User: The target is emfourin, a protealysin inhibitor from Aureibaculum, and the binder is a 93-residue minibinder. Which surface of the target does the binder cover?
Target: MFYNIHISGGFANIQREYEGKLDIDIQQKENLKKVLNNPNLVNENKNLTDAFVYDVKLNIDGKIYGATFNESTIPQEIVNLVDEIEKSTT
Starting binder: DSESEEEEQEEKKRINQLKRYLEAYEVLENDPSLSKEERKRLIKRAKDRLRVILEKLKDISKKTLIELLKSRRSFSSDILEILKELYKEVKKQ

The two are predicted to dock like this:
């Protein structure tokens, strides 16, 4: 799986970008496809200047999946993916 | 056990948020383009967000929290001291 994840916002308009390849199992692929194909409606606008925004793009089996989340709407599957990516880059 | 897994994932989400606001704090401290007044205001905002997140993590020990943050990203000792002070502050309530 190929990923491009952009994390932006917060108090200093922080920009973090992760790009690379990660091998994931079939269950994780299906879970990621589900959360990216059905992004929850973002009804909460807490504070855009203070809130972190996650722009996620995944290439899974040759197909592109993408969605944008804020820190309140980010699915647990995406949090776990970012955590795994950040652990592997340290 | 799916219930235990869900609790662990929610904790990871809160720790991820904490990490992001600690990064913001660090950037604000070191940003030469900010006026002193502007930096002070934004740091207060960052501390307020950190306090809210720490309140949601009431059952986690300080030791465990620091270990989890260190496993994800290297923070300066000064930044970790800020977090430790906020943790102490929140736990006194």
């Amino acid at each position: 799986m190929f990923y491009n994840i952009h994390i932006s916002g917060g108090f200093a308009n922080i920009q973090r970008e992760y790009e690379g390849k990660l091998d994931i199992d079939i269950q994780q692929k299906e879970n990621l496809k589900k959360v990216l194909n059905n992004p929850n409606l973002v009804n909460e606008n807490k504070n855009l200047t203070d809130a972190f925004v996650y722009d996620v793009k995944l290439n899974i089996d040759g197909k592109i999946y993408g969605a944008t989340f804020n820190e309140s709407t980010i699915p647990q599957e995406i949090v776990n993916l970012v955590d795994e990516i950040e652990k592997s880059t340290t | 056990d799916s219930e235990s897994e869900e609790e662990e994932q929610e904790e990871k989400k809160r720790i991820n948020q904490l990490k992001r606001y600690l990064e913001a704090y660090e950037v604000l401290e070191n940003d030469p383009s900010l006026s002193k007044e502007e930096r002070k205001r934004l740091i207060k905002r960052a501390k307020d967000r950190l306090r809210v997140i720490l309140e949601k993590l009431k059952d986690i020990s300080k030791k465990t929290l620091i270990e989890l943050l260190k496993s994800r990203r290297s923070f300066s000792s000064d930044i970790l001291e800020i977090l430790k002070e906020l943790y102490k502050e929140v736990k006194k309530q």

Expert: It covers a surface that is part greasy, part charged. The target's Phe11, Ala12, Ile14 and Phe52 form the greasy part. Around them lie acidic residues: Asp50 and Glu71 in loops, Asp83 and Glu86 on a helix. Target Arg16 adds one positive charge. Binder helix 1 crosses the middle, with Tyr21, Ala24, Val27 and Leu28 on the greasy part and Lys19 and Arg20 paired with Glu86. Helix 2 reaches Phe11, and helix 3 reaches Asp83. Both the structures and the binding outcomes here are computed, not measured. Every mutation is in the binder, and each mutant is compared with the template, the best design so far.

User: Start with helix 3. What does Arg72 to Tyr do?

Expert: Arg72 to Tyr is predicted to bind about as tightly as the template, which stays unchanged. Arg72 lies against the target's Asp83 and forms a salt bridge with it. Tyr72 gives up that charge pairing but rests against both Asp83 and Lys87, so its broad contact may make up for the loss.

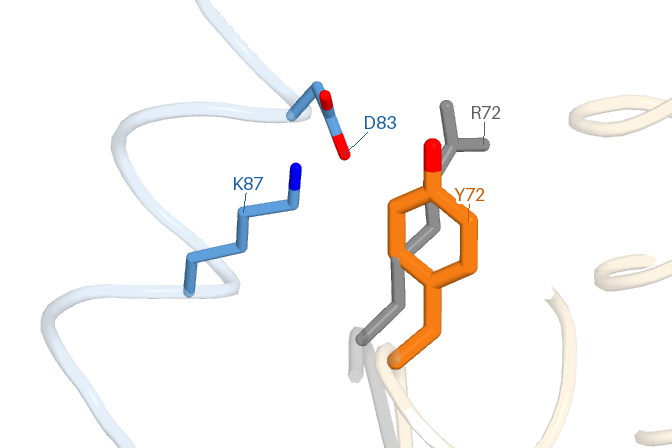
Binder Arg72 (gray) changed to Tyr (orange), with target Asp83 and Lys87 in blue. In every panel, a dashed line is a polar contact in that particular model; the text counts only contacts that most of the models share.

User: And Arg20 to Ile, in the middle of helix 1?

Expert: The Arg20 to Ile mutant is predicted to bind more weakly, so the template stays. Arg20 lies on the target's Phe52 and pairs with Glu86. The placement of Ile20 is uncertain, but an uncharged side chain cannot form that salt bridge, which probably contributes.

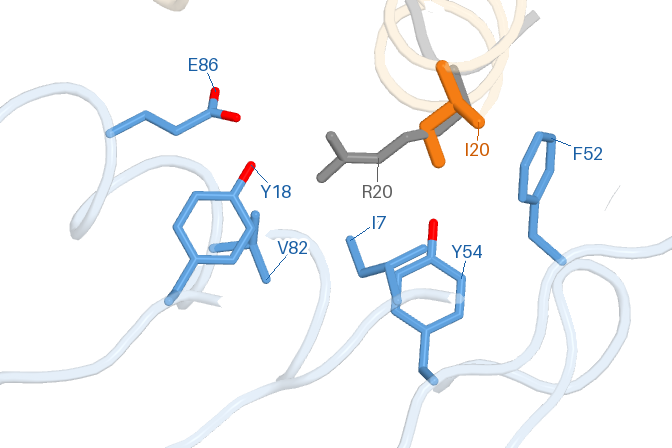
Binder Arg20 changed to Ile, near target Phe52, Tyr54 and Glu86.

User: Its neighbour Lys19 also pairs with Glu86. What about Lys19 to Leu?

Expert: With Lys19 to Leu, predicted binding is about as tight as before, and the template is kept. The salt bridge to the target's Glu86 goes, leaving only a light touch from Leu19. In this template, that one charge pair seems dispensable.

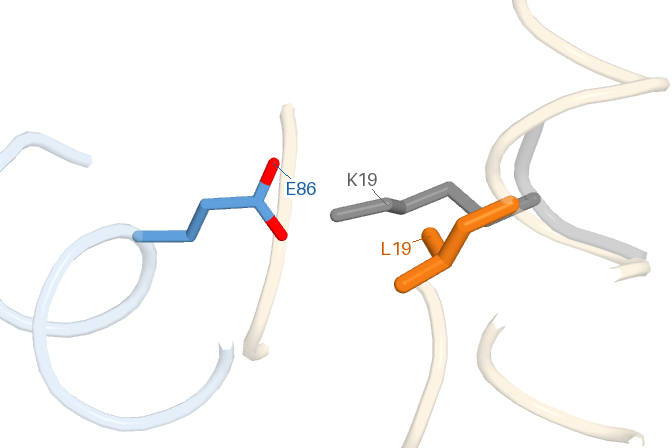
Binder Lys19 changed to Leu, beside target Glu86.

User: What happens with Arg73 to Thr, in the loop by helix 3?

Expert: Arg73 to Thr makes no real difference to predicted binding, and the template stands. Arg73 pairs with the target's Glu86 but also sits near Arg16, another positive charge. Thr73 makes no lasting contact, so a favorable and an unfavorable interaction may be disappearing together.

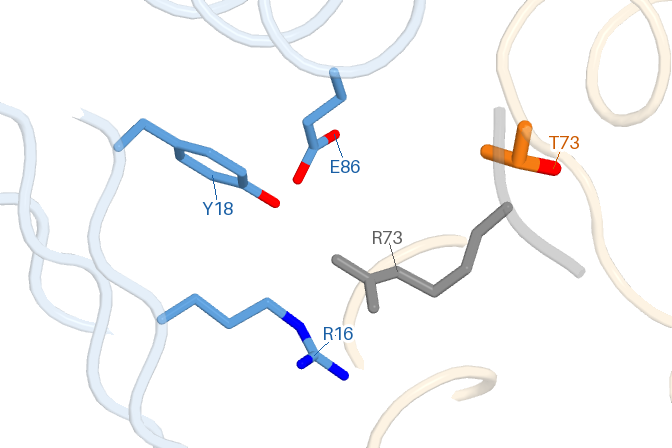
Binder Arg73 changed to Thr, near target Arg16 and Glu86.

User: Now a double mutant on helix 1: Lys12 to Arg with Tyr21 to Gln.

Expert: Together, Lys12 to Arg and Tyr21 to Gln are predicted to bind more weakly, and neither is kept. Lys12 only grazes the target's Val79 and Asn80, whereas Tyr21 covers Phe11, Phe52 and Glu71 and hydrogen-bonds to Glu71. Neither new side chain is placed with confidence. Losing the aromatic ring is a plausible cause, but the pair doesn't separate the two effects.

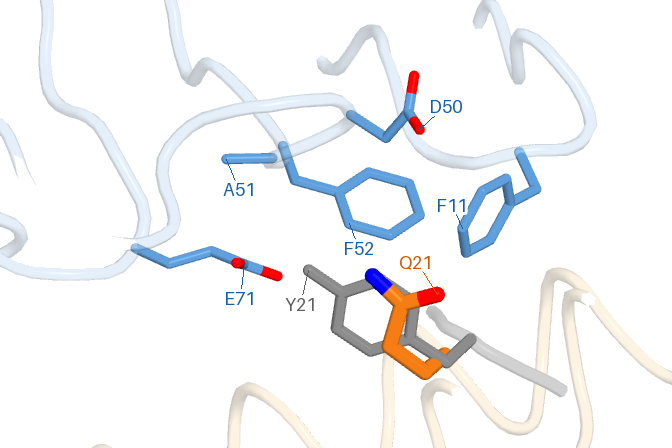
Binder Tyr21 changed to Gln, near target Phe11, Phe52 and Glu71.

User: Near the start of helix 1, what does Gln9 to Asn do?

Expert: Gln9 to Asn leaves predicted binding about level, so the template is unchanged. Both side chains rest against the target's Gln76. Asn is shorter but carries the same amide group, which fits the small effect.

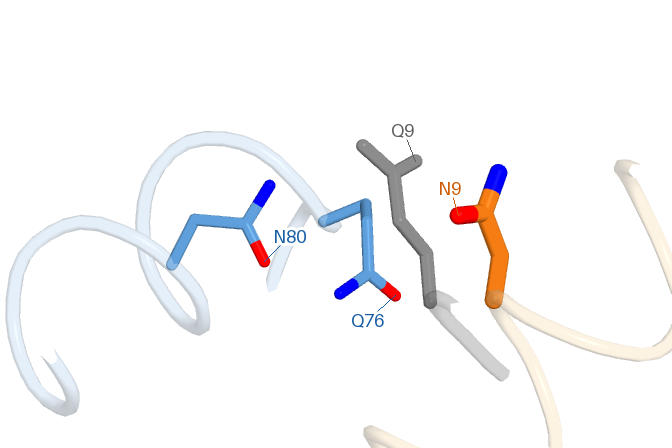
Binder Gln9 changed to Asn, with target Gln76 and Asn80.

User: Next, two together: Ala24 to Ser on helix 1 and Ser71 to Lys on helix 3.

Expert: The mutant with Ala24 to Ser and Ser71 to Lys is predicted to bind more tightly, and both mutations enter the template. The contacts don't explain why. Ala24 rests on the target's Phe11, while Ser24 only skims Phe11 and its surroundings. Residue 71 lightly touches target Lys87 before and after. The gain can't be assigned to either mutation.

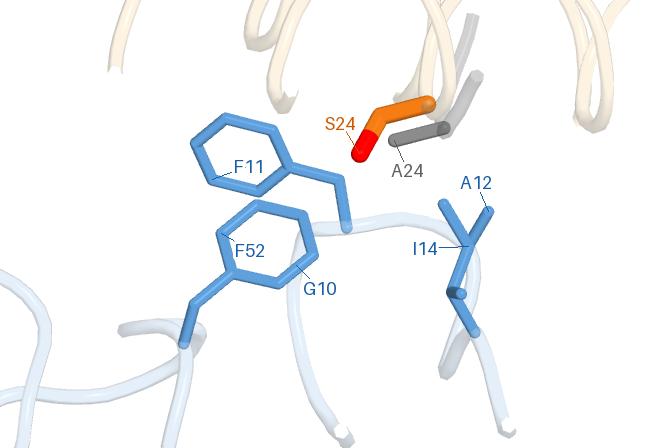
Binder Ala24 changed to Ser, near target Phe11, Ala12, Ile14 and Phe52.

User: On that template, what about Lys13 to Arg in helix 1?

Expert: Lys13 to Arg is predicted to bind more tightly, and it is carried forward. Lys13 has only glancing contacts with the target's Glu71, Ser72, Ile74 and Gln76. Arg13 lies against Ser72 and Ile74, and its side chain hydrogen-bonds to the backbone of Ile74. Arginine's larger, hydrogen-bonding head group probably helps.

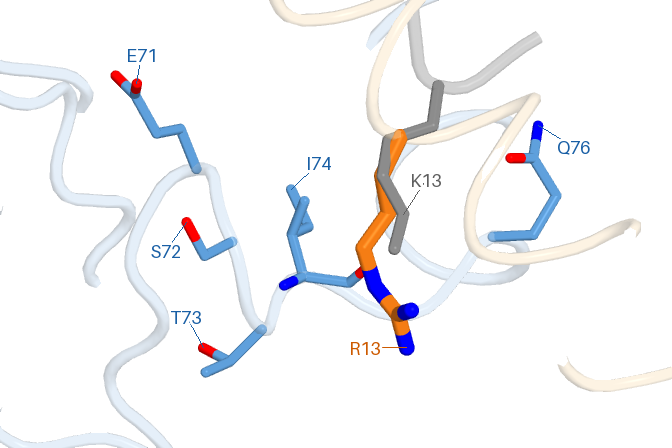
Binder Lys13 changed to Arg, near target Ser72, Ile74 and Gln76.

User: Then Asn16 to Val, one turn further along?

Expert: Asn16 to Val is predicted to bind more tightly and joins the template. That isn't obvious from position 16 itself: Asn16 hydrogen-bonds to the target's Tyr54 and lies on Val79, while Val16 rests against Asp83. Nearby, binder Gln9 (through its backbone) and Arg13 gain hydrogen bonds to target Gln76, and Lys12 gains one to Asn80, though some packing is lost. Those new bonds may account for part of the gain.

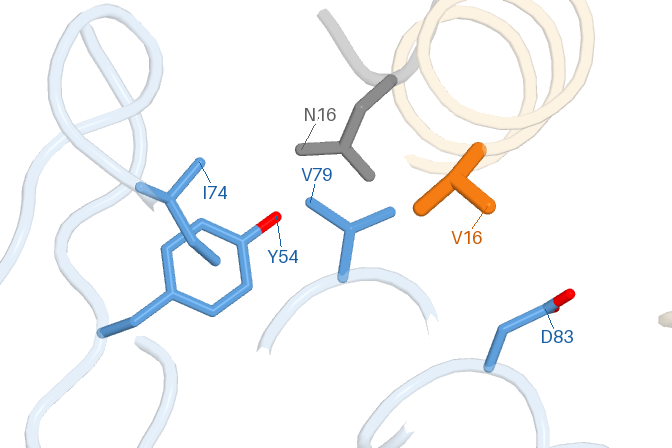
Binder Asn16 changed to Val, near target Tyr54, Val79 and Asp83.

User: Lys12 to Arg has appeared before, in a pair. What does it do alone here?

Expert: Alone on this template, Lys12 to Arg is predicted to bind more tightly, and it is kept. Lys12 hydrogen-bonds to the target's Asn80. Arg12 keeps that bond, lies against Asn80 and Asp83, and forms salt bridges with Asp83 and Glu84. Positive charge suits this acidic stretch, even with target Lys87 close by.

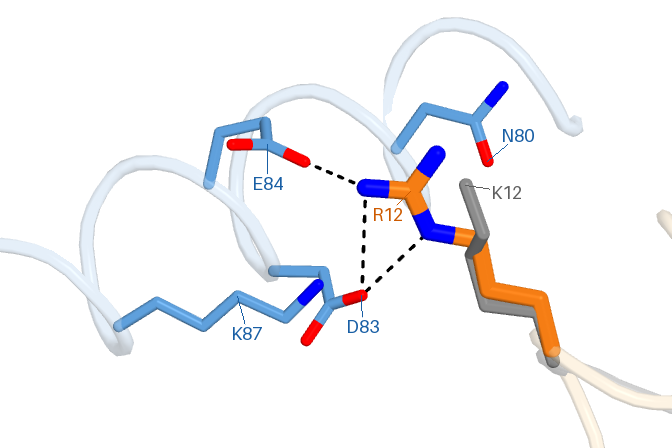
Binder Lys12 changed to Arg, near target Asn80, Asp83, Glu84 and Lys87.

User: Back to helix 3: Arg72 to Ala?

Expert: Arg72 to Ala is predicted to bind far more weakly, so Arg72 stays. It pairs with the target's Asp83 and lies along Lys87, while Ala72 only brushes Lys87. Arg12 also loses its packing on Asn80 and Asp83, and Gln9 its backbone hydrogen bond to Gln76. Tyr72 was tolerated on an earlier template, so a side chain large enough to keep contact may matter more here than charge.

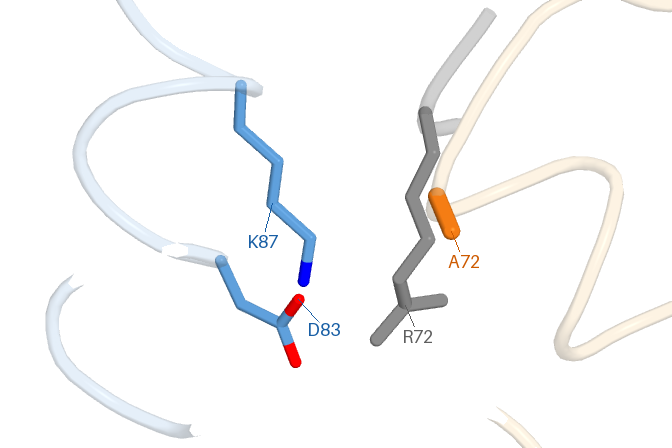
Binder Arg72 changed to Ala, near target Asp83 and Lys87.

User: On helix 2, what about Arg45 to Lys?

Expert: Arg45 to Lys gives nearly the same predicted binding, and the template doesn't change. Arg45 rests on the target's Phe11 and pairs with Asp50. Lys45 keeps the Phe11 contact but not the salt bridge, so that pairing appears to add little.

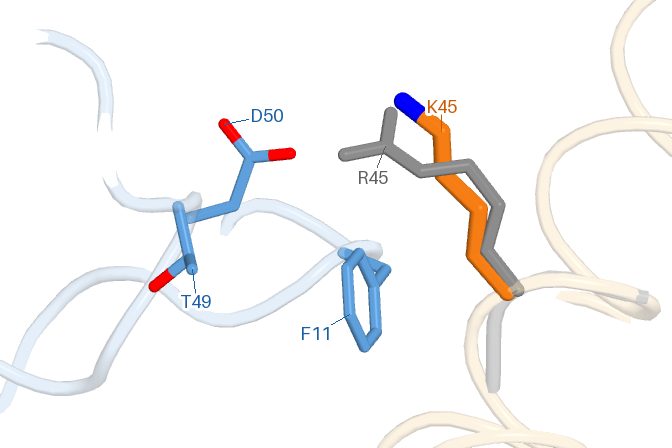
Binder Arg45 changed to Lys, near target Phe11 and Asp50.

User: Another pair: Lys19 to Asp on helix 1 and Arg49 to Gln on helix 2.

Expert: Lys19 to Asp with Arg49 to Gln is predicted to bind far more weakly, and both are dropped. Lys19 pairs with the target's Glu86, and Arg49 lies on Phe11. The new side chains have no reliable placement. Asp19 would put negative charge near Glu86, a likely source of repulsion, but the share due to each mutation is unknown.

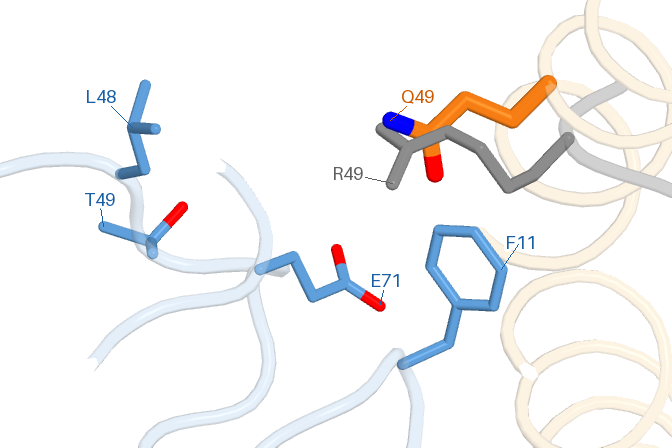
Binder Arg49 changed to Gln, near target Phe11 and Glu71.

User: Also on helix 2, Leu42 to Lys?

Expert: Leu42 to Lys is predicted to bind as tightly as the template, give or take, so nothing is carried forward. Either side chain makes only slight contact with the target's Phe11. So little contact leaves little to gain or lose.

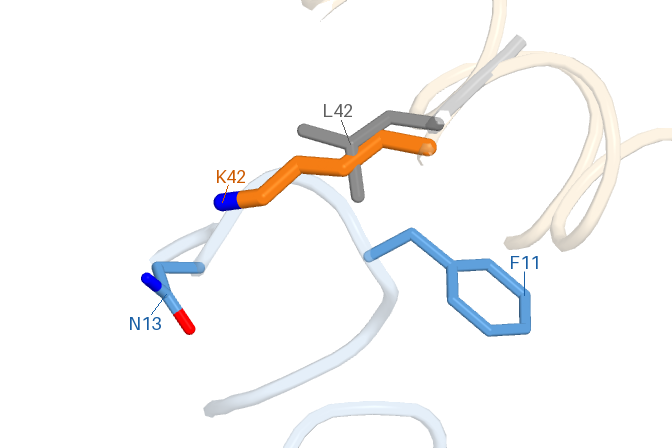
Binder Leu42 changed to Lys, near target Phe11 and Asn13.

User: What does Val27 to Asn do, on helix 1?

Expert: Val27 to Asn is predicted to bind far more weakly, and Val27 remains. Val27 nestles against the target's Ala12 and Ile14, but Asn27 has just a faint contact with Ile14. A polar amide is probably a poor match for this greasy spot.

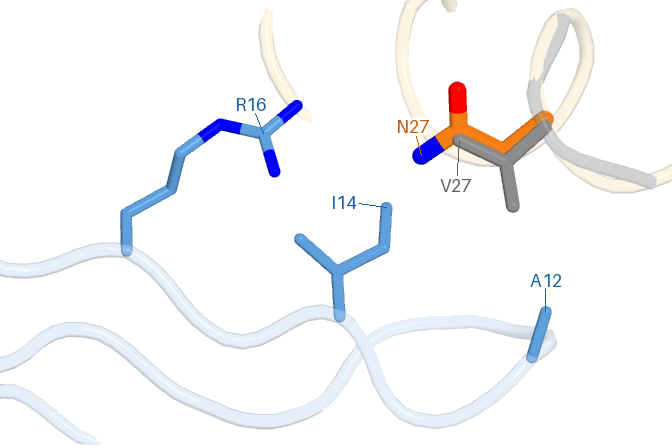
Binder Val27 changed to Asn, near target Ala12 and Ile14.

User: And Arg20 to Leu together with Tyr21 to His?

Expert: Arg20 to Leu with Tyr21 to His is predicted to bind far more weakly, so neither is kept. Leu20 still lies on the target's Phe52 but loses Ile7, the hydrogen bond to Tyr54 and the salt bridge to Glu86. His21 keeps Phe52 and Glu71 but loses Phe11. The lost charge at position 20 fits the weaker binding predicted for Ile20, though this pair doesn't isolate it.

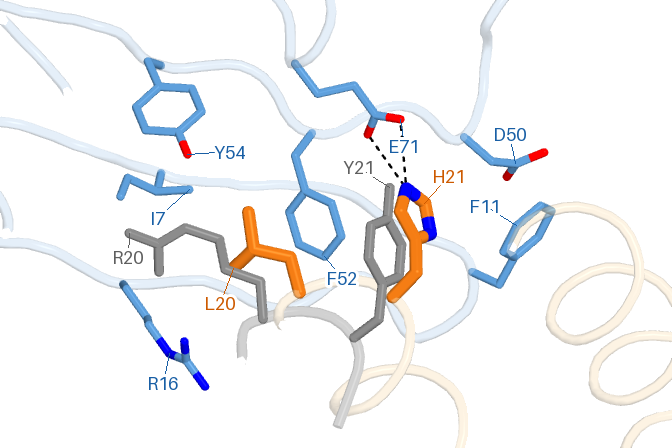
Binder Arg20 changed to Leu and Tyr21 to His, near target Phe11, Phe52, Tyr54 and Glu71.

User: Position 19 again, alone: Lys19 to Thr?

Expert: Lys19 to Thr is predicted to bind more weakly, and the template keeps Lys19. The salt bridge to the target's Glu86 disappears, and Thr19 makes no stable contact, though binder Glu23 gains a salt bridge with target Arg16. Leu19 also lost the Glu86 pair without a penalty, so charge alone doesn't explain this. Thr's smaller size, or the changed template, may matter.

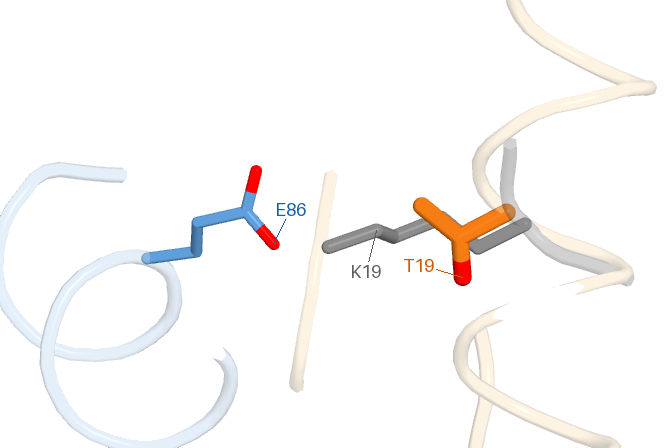
Binder Lys19 changed to Thr, beside target Glu86.

User: What about Arg73 to Phe, in the loop?

Expert: Arg73 to Phe is predicted to bind far more weakly, and it is rejected. In this template Arg73 has no lasting target contact, and Phe73 only skims Asp83, so direct contacts don't explain the size of the drop. Arg12's packing on target Asn80 and Asp83 is lost, as is Gln9's backbone hydrogen bond to Gln76. The bulky ring may disturb its surroundings.

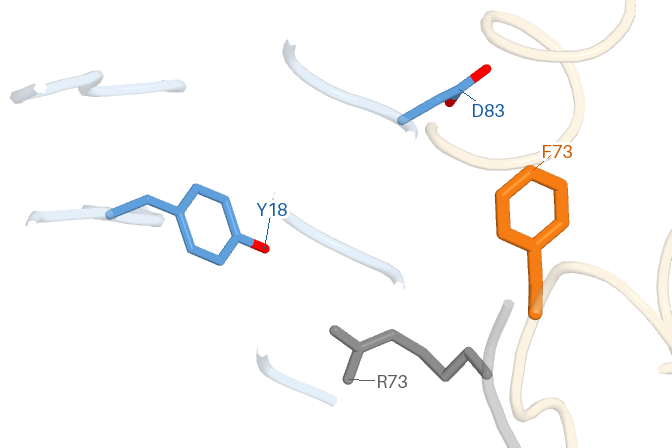
Binder Arg73 changed to Phe, near target Tyr18 and Asp83.

User: And Lys71 to His, on helix 3?

Expert: Lys71 to His is predicted to bind about equally tightly, so Lys71 stays. His71 rests on the target's Lys87, which Lys71 only grazes. Elsewhere, Arg12 and Arg49 gain polar contacts with the target, while Ala46 loses its packing on Phe11. These shifts may roughly cancel.

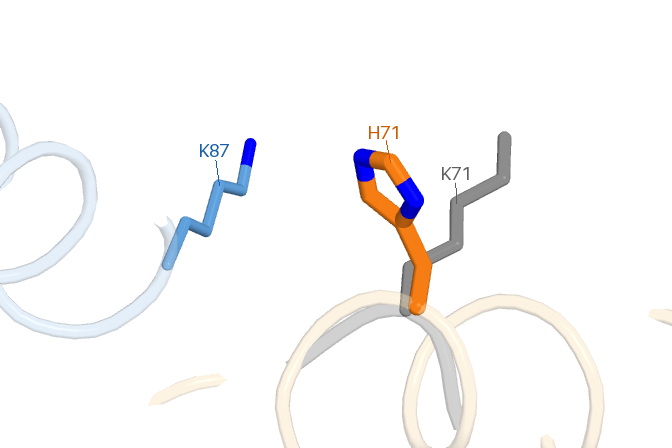
Binder Lys71 changed to His, beside target Lys87.

User: Which design is best overall, and how does it compare with the start?

Expert: The best is the template carrying Ala24 to Ser, Ser71 to Lys, Lys13 to Arg, Asn16 to Val and Lys12 to Arg. It is predicted to bind far more tightly than the start, with a confidently modelled interface.
Final binder: DSESEEEEQEERRRIVQLKRYLESYEVLENDPSLSKEERKRLIKRAKDRLRVILEKLKDISKKTLIELLKKRRSFSSDILEILKELYKEVKKQ

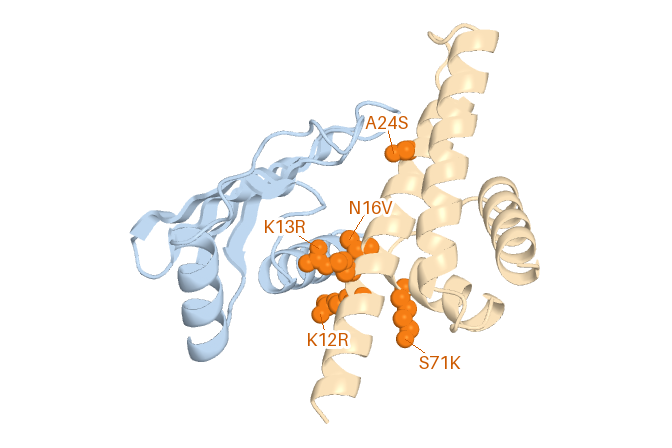
The whole final complex, with the target in pale blue, the binder in pale orange and the side chains that differ from the start as orange spheres.

User: So what does this target want from a binder?

Expert: The predictions favor a helix 1 that is greasy where it meets the target's Ala12 and Ile14, and basic where it meets the acidic helix. Position 27 needs a nonpolar side chain such as Val, not Asn. Arg suits position 12, facing Asp83 and Glu84, and position 13, by Ile74. Position 20 favors Arg, which reaches Phe52, Tyr54 and Glu86; Ile was weaker there. Val is favored over Asn at 16.

Position 72 needs reach: Arg and Tyr both serve, but Ala is to be avoided. At 19, Lys is the safe choice, since Leu was neutral on an early template and Thr weaker later. Tyr21 looks valuable against Phe11 and Phe52, but it was only ever changed alongside another residue, so that remains likely rather than shown. The same doubt covers Arg49, Asp at 19 and the benefit of Ser24.

Positions 9, 42, 45 and 71 tolerated the single changes tried. The loop at 73 accepted Thr but not bulky Phe.